The target was a DNA binding HTH domain-containing protein from an Acidobacteriota bacterium.

Target sequence: MRNRLEMIIAEMLEMGIRLPLARKDFEKAYLRLALEKNHGHRLATARSLGIHRNTLKNKLVKHRLSAISGNGKGRVRRAGEADSPRRKN

Starting minibinder sequence: MKKISLKEALREAKYILKTAKTPSELARGFARLIKRPEKLPEKAERLFRKAYRYGYLLARIAENIGFDDGEEREHFERTKKEFLKELKKLEKQ

Here is the predicted structure of the unmutated complex.
């Protein structure tokens, strides 16, 4: 008997959802839920996911999750920074 | 409840496929069509349920990652054309 994840994947395949779309959907949902579990704290989230914090940062930008979790407390973007965490990709 | 023939049900399904601009609209259109009281042949019912499930699944994905990516919209439009091809096969029967 298939588990819940395999049932979802089987439905995606049946419906013709291509791998790039399925990867994007899964990864964004996984990252969002991990951030929620860690109360938006990026370092703790990266540790819980087993990835470097810079890797998490890049993935959050890619998936437009930076606004939800884009600031650990105490970090302030100052004059001289070229990019805002708010920018959507 | 209003009775409709298989031919009328297929015509409405084609209209939904041609006019739905979002996965949510596709899912809602087929949800309403499936709820009609007319009993459909198994092949038509399966096709209608598949179109509903596709629209629902893609609408949930769109809620998560958006829908204005060209690849997602292209997939949606291509898949609607595939459903239209299947509907036309049923009309020939």
């Amino acid at each position: 008997m298939r588990n819940r994840l395999e049932m979802i994947i089987a439905e995606m395949l049946e419906m013709g959802i291509r791998l790039p779309l399925a990867r994007k959907d899964f990864e964004k949902a996984y990252l969002r839920l991990a951030l929620e579990k860690n109360h938006g704290h990026r370092l703790a989230t990266a540790r819980s996911l087993g990835i470097h914090r810079n890797t998490l940062k890049n993935k959050l930008v890619k998936h437009r999750l930076s606004a939800i979790s884009g600031n650990g407390k105490g970090r302030v973007r100052r004059a001289g920074e070229a990019d805002s965490p708010r920018r959507k990709n | 409840m209003k009775k409709i023939s298989l031919k009328e049900a297929l015509r409405e399904a084609k209209y939904i496929l041609k006019t739905a601009k979002t996965p949510s609209e596709l899912a809602r259109g087929f949800a309403r069509l499936i709820k009609r009281p007319e009993k459909l042949p198994e092949k038509a019912e399966r096709l209608f349920r598949k179109a509903y499930r596709y629209g629902y699944l893609l609408a949930r994905i769109a809620e998560n990652i958006g829908f204005d990516d060209g690849e997602e919209r292209e997939h949606f439009e291509r898949t609607k054309k595939e459903f239209l091809k299947e509907l036309k096969k049923l009309e020939k029967q």

All structures and effects on binding described here were computed, not measured.

The first variant made the edit L57I in the starting design, which served as the template, the running best against which a variant was compared. Binder L57, in helix 3, packed against target E11, M12, M15 and I17. Predicted affinity was essentially unchanged, and the template stayed. Isoleucine kept these contacts except M12, while the binder traded salt bridges to target K24 for others to target R18. A hydrophobic residue of equal size apparently served about as well.

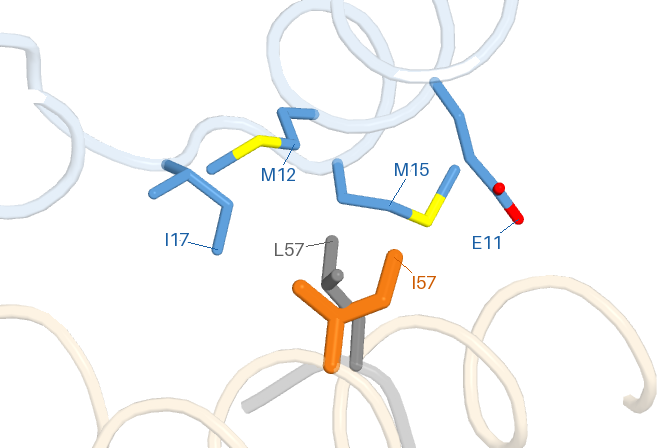
L57I beside target E11, M12, M15 and I17, with the old side chain in gray, the new one in orange and target residues in blue. Each close-up shows one of several predicted models, with close polar atoms joined by dashes; only those that persist from model to model count as bonds in the text.

Next came H75Q in helix 4, where the histidine hydrogen-bonded to the backbone of target G16 and lay against I17 and R18. The edit was predicted to boost binding, and this variant became the template. Q75 formed a hydrogen bond to target R18. A flexible amide may suit the polar groups of this target loop better than a rigid ring.

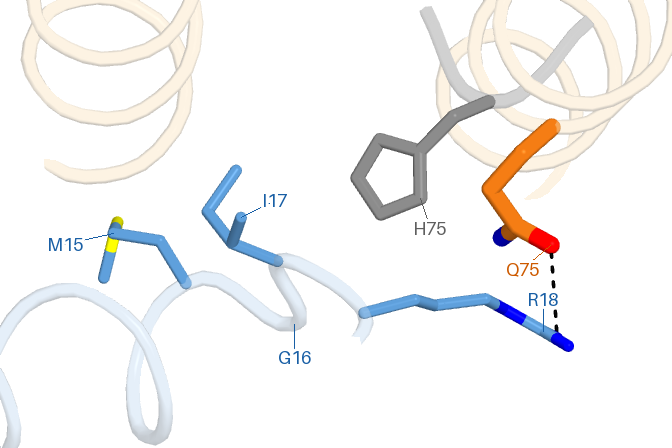
H75Q with target M15, G16, I17 and R18.

R53M, E72K and Q75M were then combined. Binder R53 had formed a salt bridge with target E14 and packed on M15, E72 had rested on target L21, and Q75 had bonded to target R18. Predicted affinity fell sharply, and the edits were dropped. No reliable bound arrangement emerged. Methionine could replace neither polar bond, and lysine added positive charge near target K24, but the individual effects could not be separated.

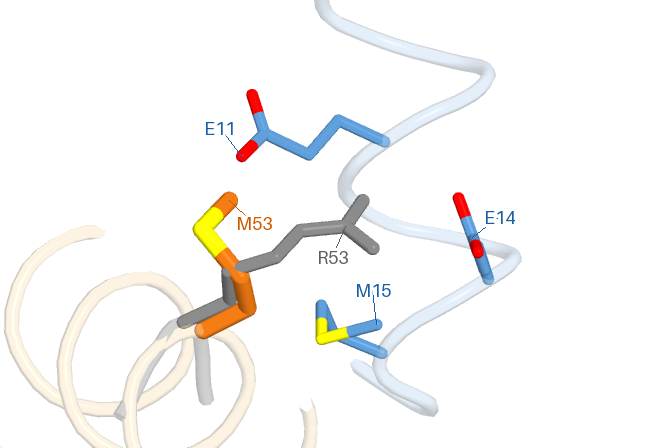
R53M near target E11, E14 and M15, with the variant laid onto the earlier design's pose.

L57V changed the binder leucine lying against target E11, M12, M15 and I17. It was predicted to destabilize the complex severely, so leucine stayed. The binder could not be placed with confidence. Since isoleucine had been tolerated, the likely problem was reach: valine may be too short to cover this largely hydrophobic patch.

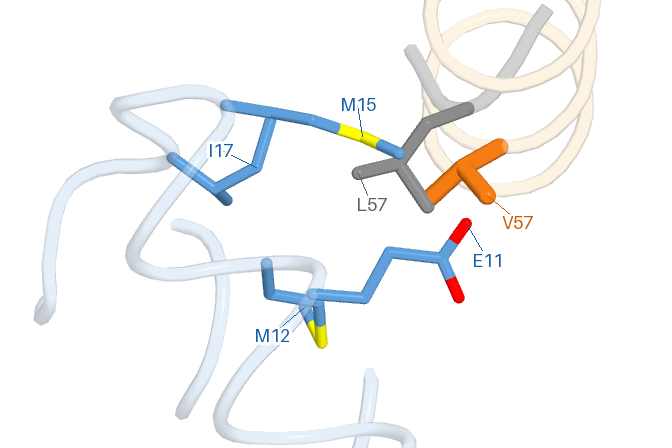
L57V with target E11, M12, M15 and I17.

The following variant carried N64Q, in helix 3. The asparagine hydrogen-bonded to both the side chain and backbone of target D25, and its own backbone bonded to target K28. Binding was predicted to diminish greatly, and the edit was discarded. The model settled on no dependable pose. Glutamine has the same amide one carbon farther out, which suggested that the bonds to D25 depend on exact length.

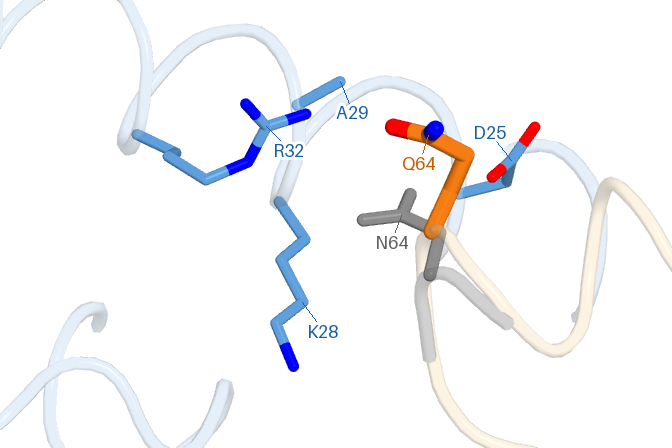
N64Q near target D25, K28, A29 and R32, with the variant laid onto the earlier design's pose.

R53M, L57F and N64D together altered the binder's salt bridge to target E14, its packing around target M12, M15 and I17, and its hydrogen bonds to target D25. Predicted affinity dropped steeply, leaving the template in place. The docking was too uncertain to read. Aspartate lacks the amide hydrogen-bond donor and could repel D25, though the lost arginine or bulky phenylalanine might also have been responsible.

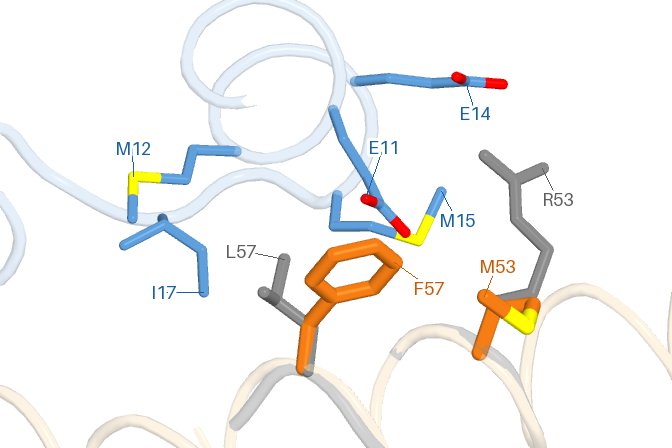
L57F and R53M near target E11, M12, E14, M15 and I17, with the variant laid onto the earlier design's pose.

L58K replaced a helix 3 leucine that only grazed target I17 and L21. The complex was predicted to be far less stable, and the edit was set aside. No trustworthy pose was found. Such light contacts hardly explained the loss; a charge may have been unwelcome beside these hydrophobic residues, or the leucine may support the binder's own fold.

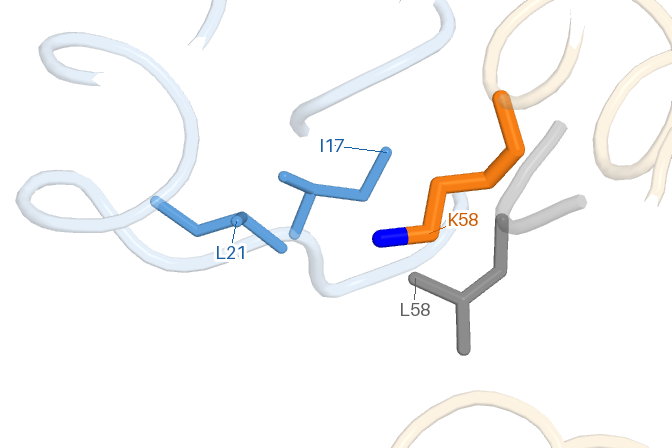
L58K with target I17 and L21.

In helix 4, R78Y changed a binder arginine that sat close to the like charge of target R18. Predicted affinity rose, and the variant became the template. The tyrosine made only glancing contact with R18, so the gain probably owed more to relief of repulsion than to new packing.

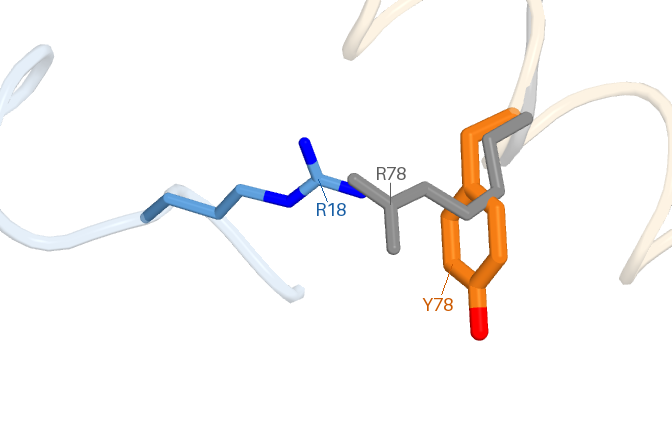
R78Y beside target R18, with the old binder laid onto the new pose.

Y54V, E72V and E82R were introduced together. Binder Y54 packed on target M15 and I17, E72 touched target L21 and paired with K24, and E82 had no lasting target contact. The combination was predicted to stabilize the complex, and all three edits were carried forward. V54 still met M15, V72 just brushed L21, and R82 hydrogen-bonded to the backbone of M15. Elsewhere, binder L58 packed on target I17, binder D68 paired with target R64, and binder E71 took over the bridge to target K24, while binder L57 and I65 lost some packing. The new backbone bond may have helped, but no edit was tested alone.

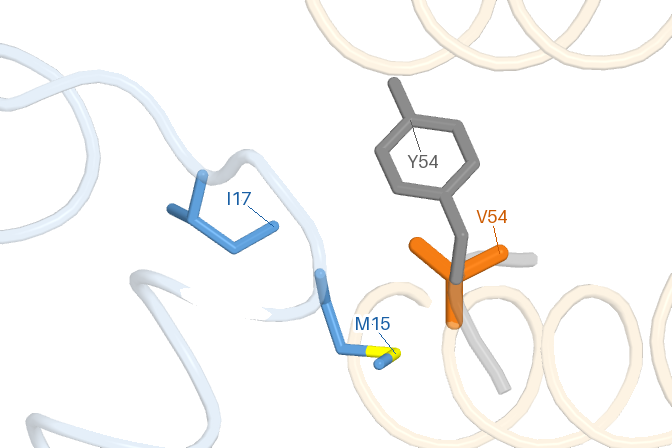
Y54V with target M15 and I17.

I65S followed, at a helix 3 position that packed against target K24 and D25. A large fall in affinity was predicted, and isoleucine was retained. The variant had no convincing bound pose. Small, polar serine probably could not cover the carbon portions of these charged side chains as isoleucine did.

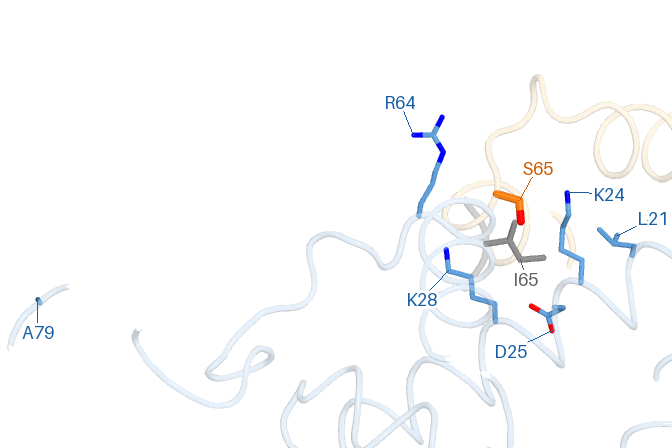
I65S with target L21, K24, D25, K28, R64 and A79.

Another variant joined N64F, I65E and V72F. Binder N64 bonded to target D25 and K28, I65 lay on target K24 and D25, and V72 skimmed target L21. These edits were predicted to diminish binding drastically and were not kept. The binder's position remained unresolved. Phenylalanine at 64 offered no side-chain hydrogen bonds, and glutamate put negative charge near D25; either was a plausible cause, as was added bulk at 72.

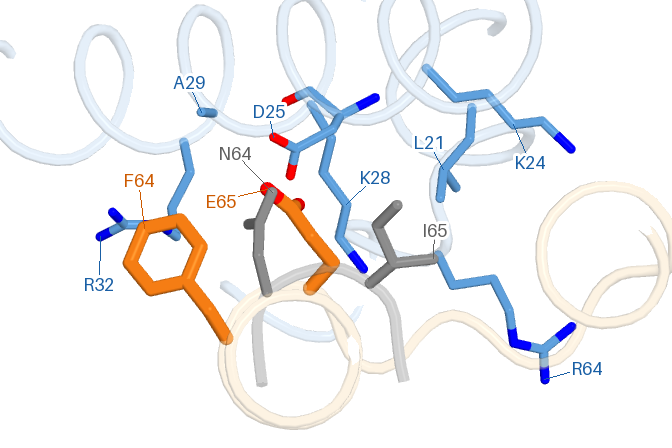
I65E and N64F with target L21, K24, D25, K28, A29, R32 and R64.

G66V edited the binder loop between helices 3 and 4, where the glycine made no consistent target contact. It was predicted to destabilize the complex strongly, so the template stood. Valine made no steady contact either, but the salt bridge from binder D68 to target R64 disappeared. Glycine allows backbone angles that valine resists, so the loop may have been reshaped.

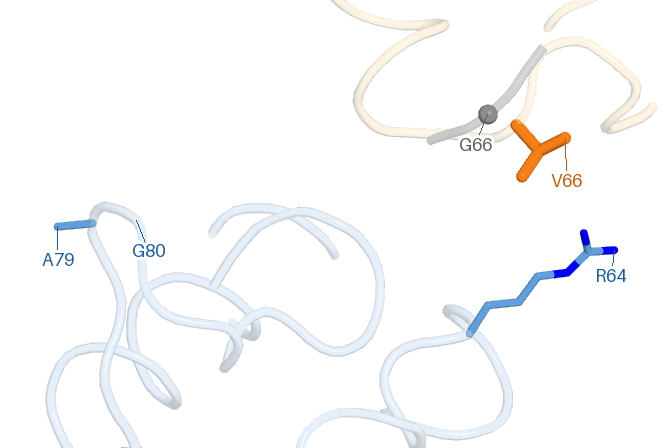
G66V with target R64, A79 and G80.

K50V, E71L and V72R came next. Binder K50 packed on target E14 and M15, E71 formed a salt bridge with target K24, and V72 lightly touched target L21. Predicted affinity fell a long way, and the variant was abandoned. No pose could be assigned confidently. Removing an acid and adding an arginine near K24 may have turned attraction into repulsion, although shortening residue 50 could also have contributed.

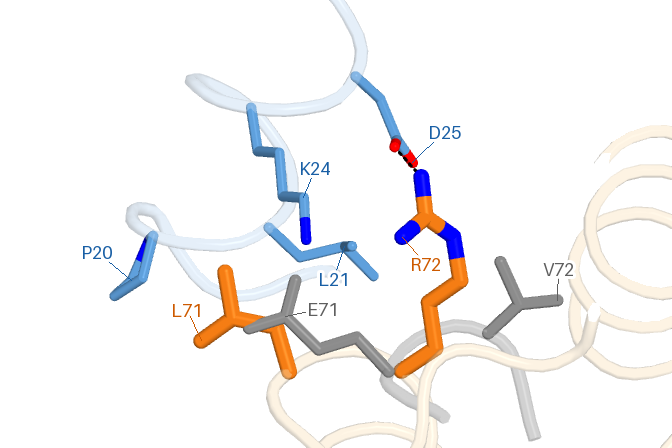
E71L and V72R with target P20, L21, K24 and D25.

K50Q, L57M and V72T changed binder residues that respectively met target E14 and M15, packed on target M12, M15 and I17, and brushed target L21. Binding was predicted to diminish, so the template was retained. Q50 had no steady contact, M57 held M12 and M15 but lost I17, and T72 still grazed L21. Binder R53 also lost its bridge to target E14. The grip around E14 and I17 seemed to loosen, though no single edit could be blamed.

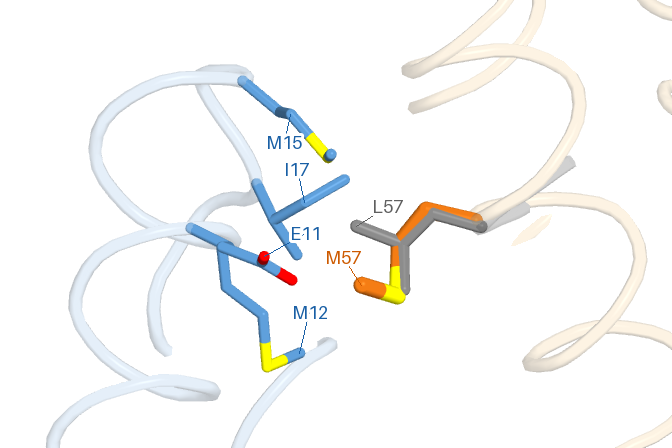
L57M with target E11, M12, M15 and I17.

L57K was tried alone, replacing the leucine on target M12, M15 and I17. Predicted affinity held about level, and the template did not change. K57 packed on M15 and I17, and binder K50 gained a salt bridge to target E14, while binder K50, R53 and L58 lost some packing. Lysine's long carbon chain could presumably stand in for leucine, consistent with reach mattering here.

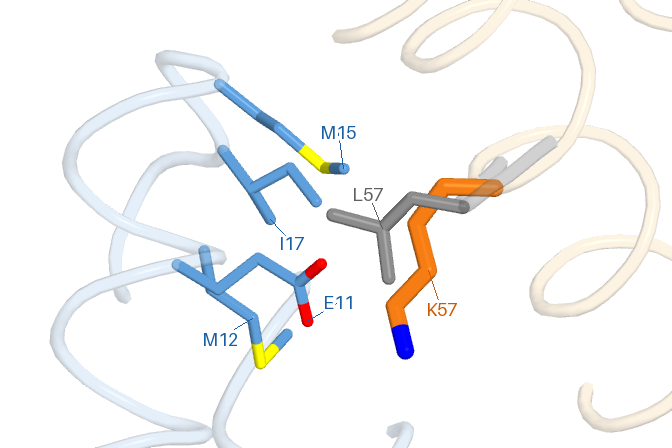
L57K with target E11, M12, M15 and I17.

I61V changed a helix 3 residue resting on target I17, L21 and D25. The complex was predicted to lose stability, and isoleucine stayed. Valine kept L21 and D25 but no longer reached I17, suggesting that the missing methyl group had helped fill the space between the target's hydrophobic side chains.

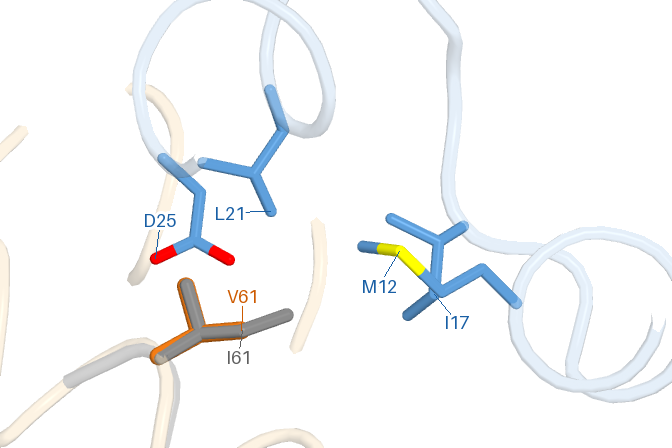
I61V with target M12, I17, L21 and D25.

N64Y replaced the binder asparagine that bonded to target D25 and K28. Predicted affinity fell heavily, and the edit was rejected. Tyrosine packed against and hydrogen-bonded to target K28, A29 and R32, but the bonds to D25 were gone. Binder L57 also lost target M12, I61 lost target I17, and E71 lost its bridge to target K24. The new contacts apparently could not compensate for the D25 bonds and the disturbed fit.

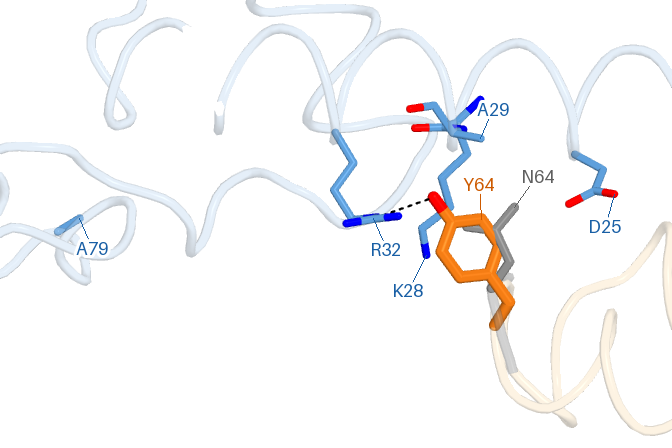
N64Y with target D25, K28, A29, R32 and A79.

L58I, N64S and D69A were made together. Binder L58 packed on target I17, N64 bonded to target D25 and K28, and D69 paired with target K24. They were predicted to diminish binding substantially, and none was kept. S64 retained only the backbone bond to K28, while I58 and A69 were left with faint contact to I17 and K24, respectively. Other contacts shifted too. Losing the D25 bonds fitted the pattern at position 64, but the missing salt bridge and thinner packing may have shared the blame.

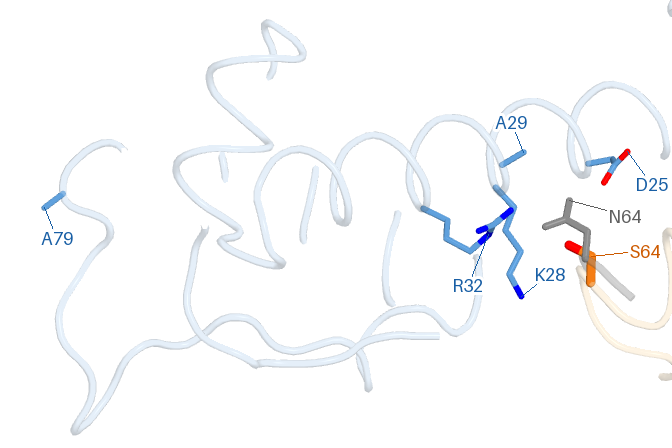
N64S with target D25, K28, A29, R32 and A79.

N64Q was also combined with Y78K and R82K. In the template, binder N64 bonded to target D25 and K28, Y78 packed on target R18, and R82 bonded to the backbone of target M15. The complex was predicted to be greatly destabilized, and the template remained. Q64 reached target A29 and R32 instead of D25, K78 put positive charge back beside R18, and K82 made no steady contact. Binder E74 gained a bridge to R18. N64Q alone had already caused a large predicted loss, so the cost of the lysines was uncertain.

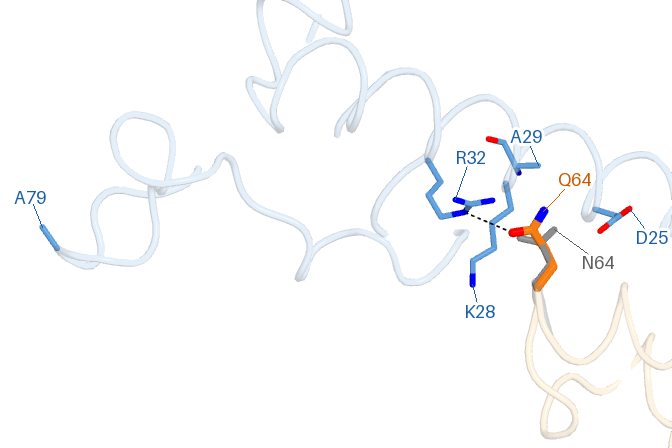
N64Q with target D25, K28, A29, R32 and A79.

The best design overall carried Y54V, E72V, H75Q, R78Y and E82R. It was predicted to bind far better than the starting design, with a confidently modelled interface.

Final sequence: MKKISLKEALREAKYILKTAKTPSELARGFARLIKRPEKLPEKAERLFRKAYRVGYLLARIAENIGFDDGEVREQFEYTKKRFLKELKKLEKQ

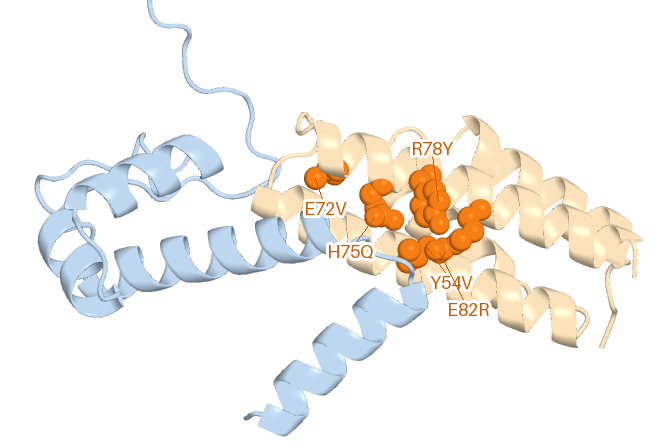
The whole final complex, with the target in pale blue, the binder in pale orange and side chains that differ from the start as orange spheres.

Against this target, the predictions favored a binder whose helix 3 covers target M12, M15, I17 and L21 with side chains of sufficient reach: leucine at 57, where isoleucine or lysine was tolerated, leucine at 58 and isoleucine at 61. Binder I65 against target K24 and D25 and binder N64 hydrogen-bonded to D25 appeared especially important, and every variant that replaced N64 fared much worse.

Around this core, the favored design placed binder R53 by target E11 and E14, R60 by target D25, D69 and E71 by target K24, and D68 by target R64. Along the target's M15 to R18 stretch, the predictions preferred binder Q75 for hydrogen bonding and uncharged Y78, with R82 and the valines at 54 and 72 supported only as a group. They argued against shortening 57, 61 or 65, putting lysine at 58, replacing the loop glycine at 66 with valine, or setting a positive charge at 78 beside target R18.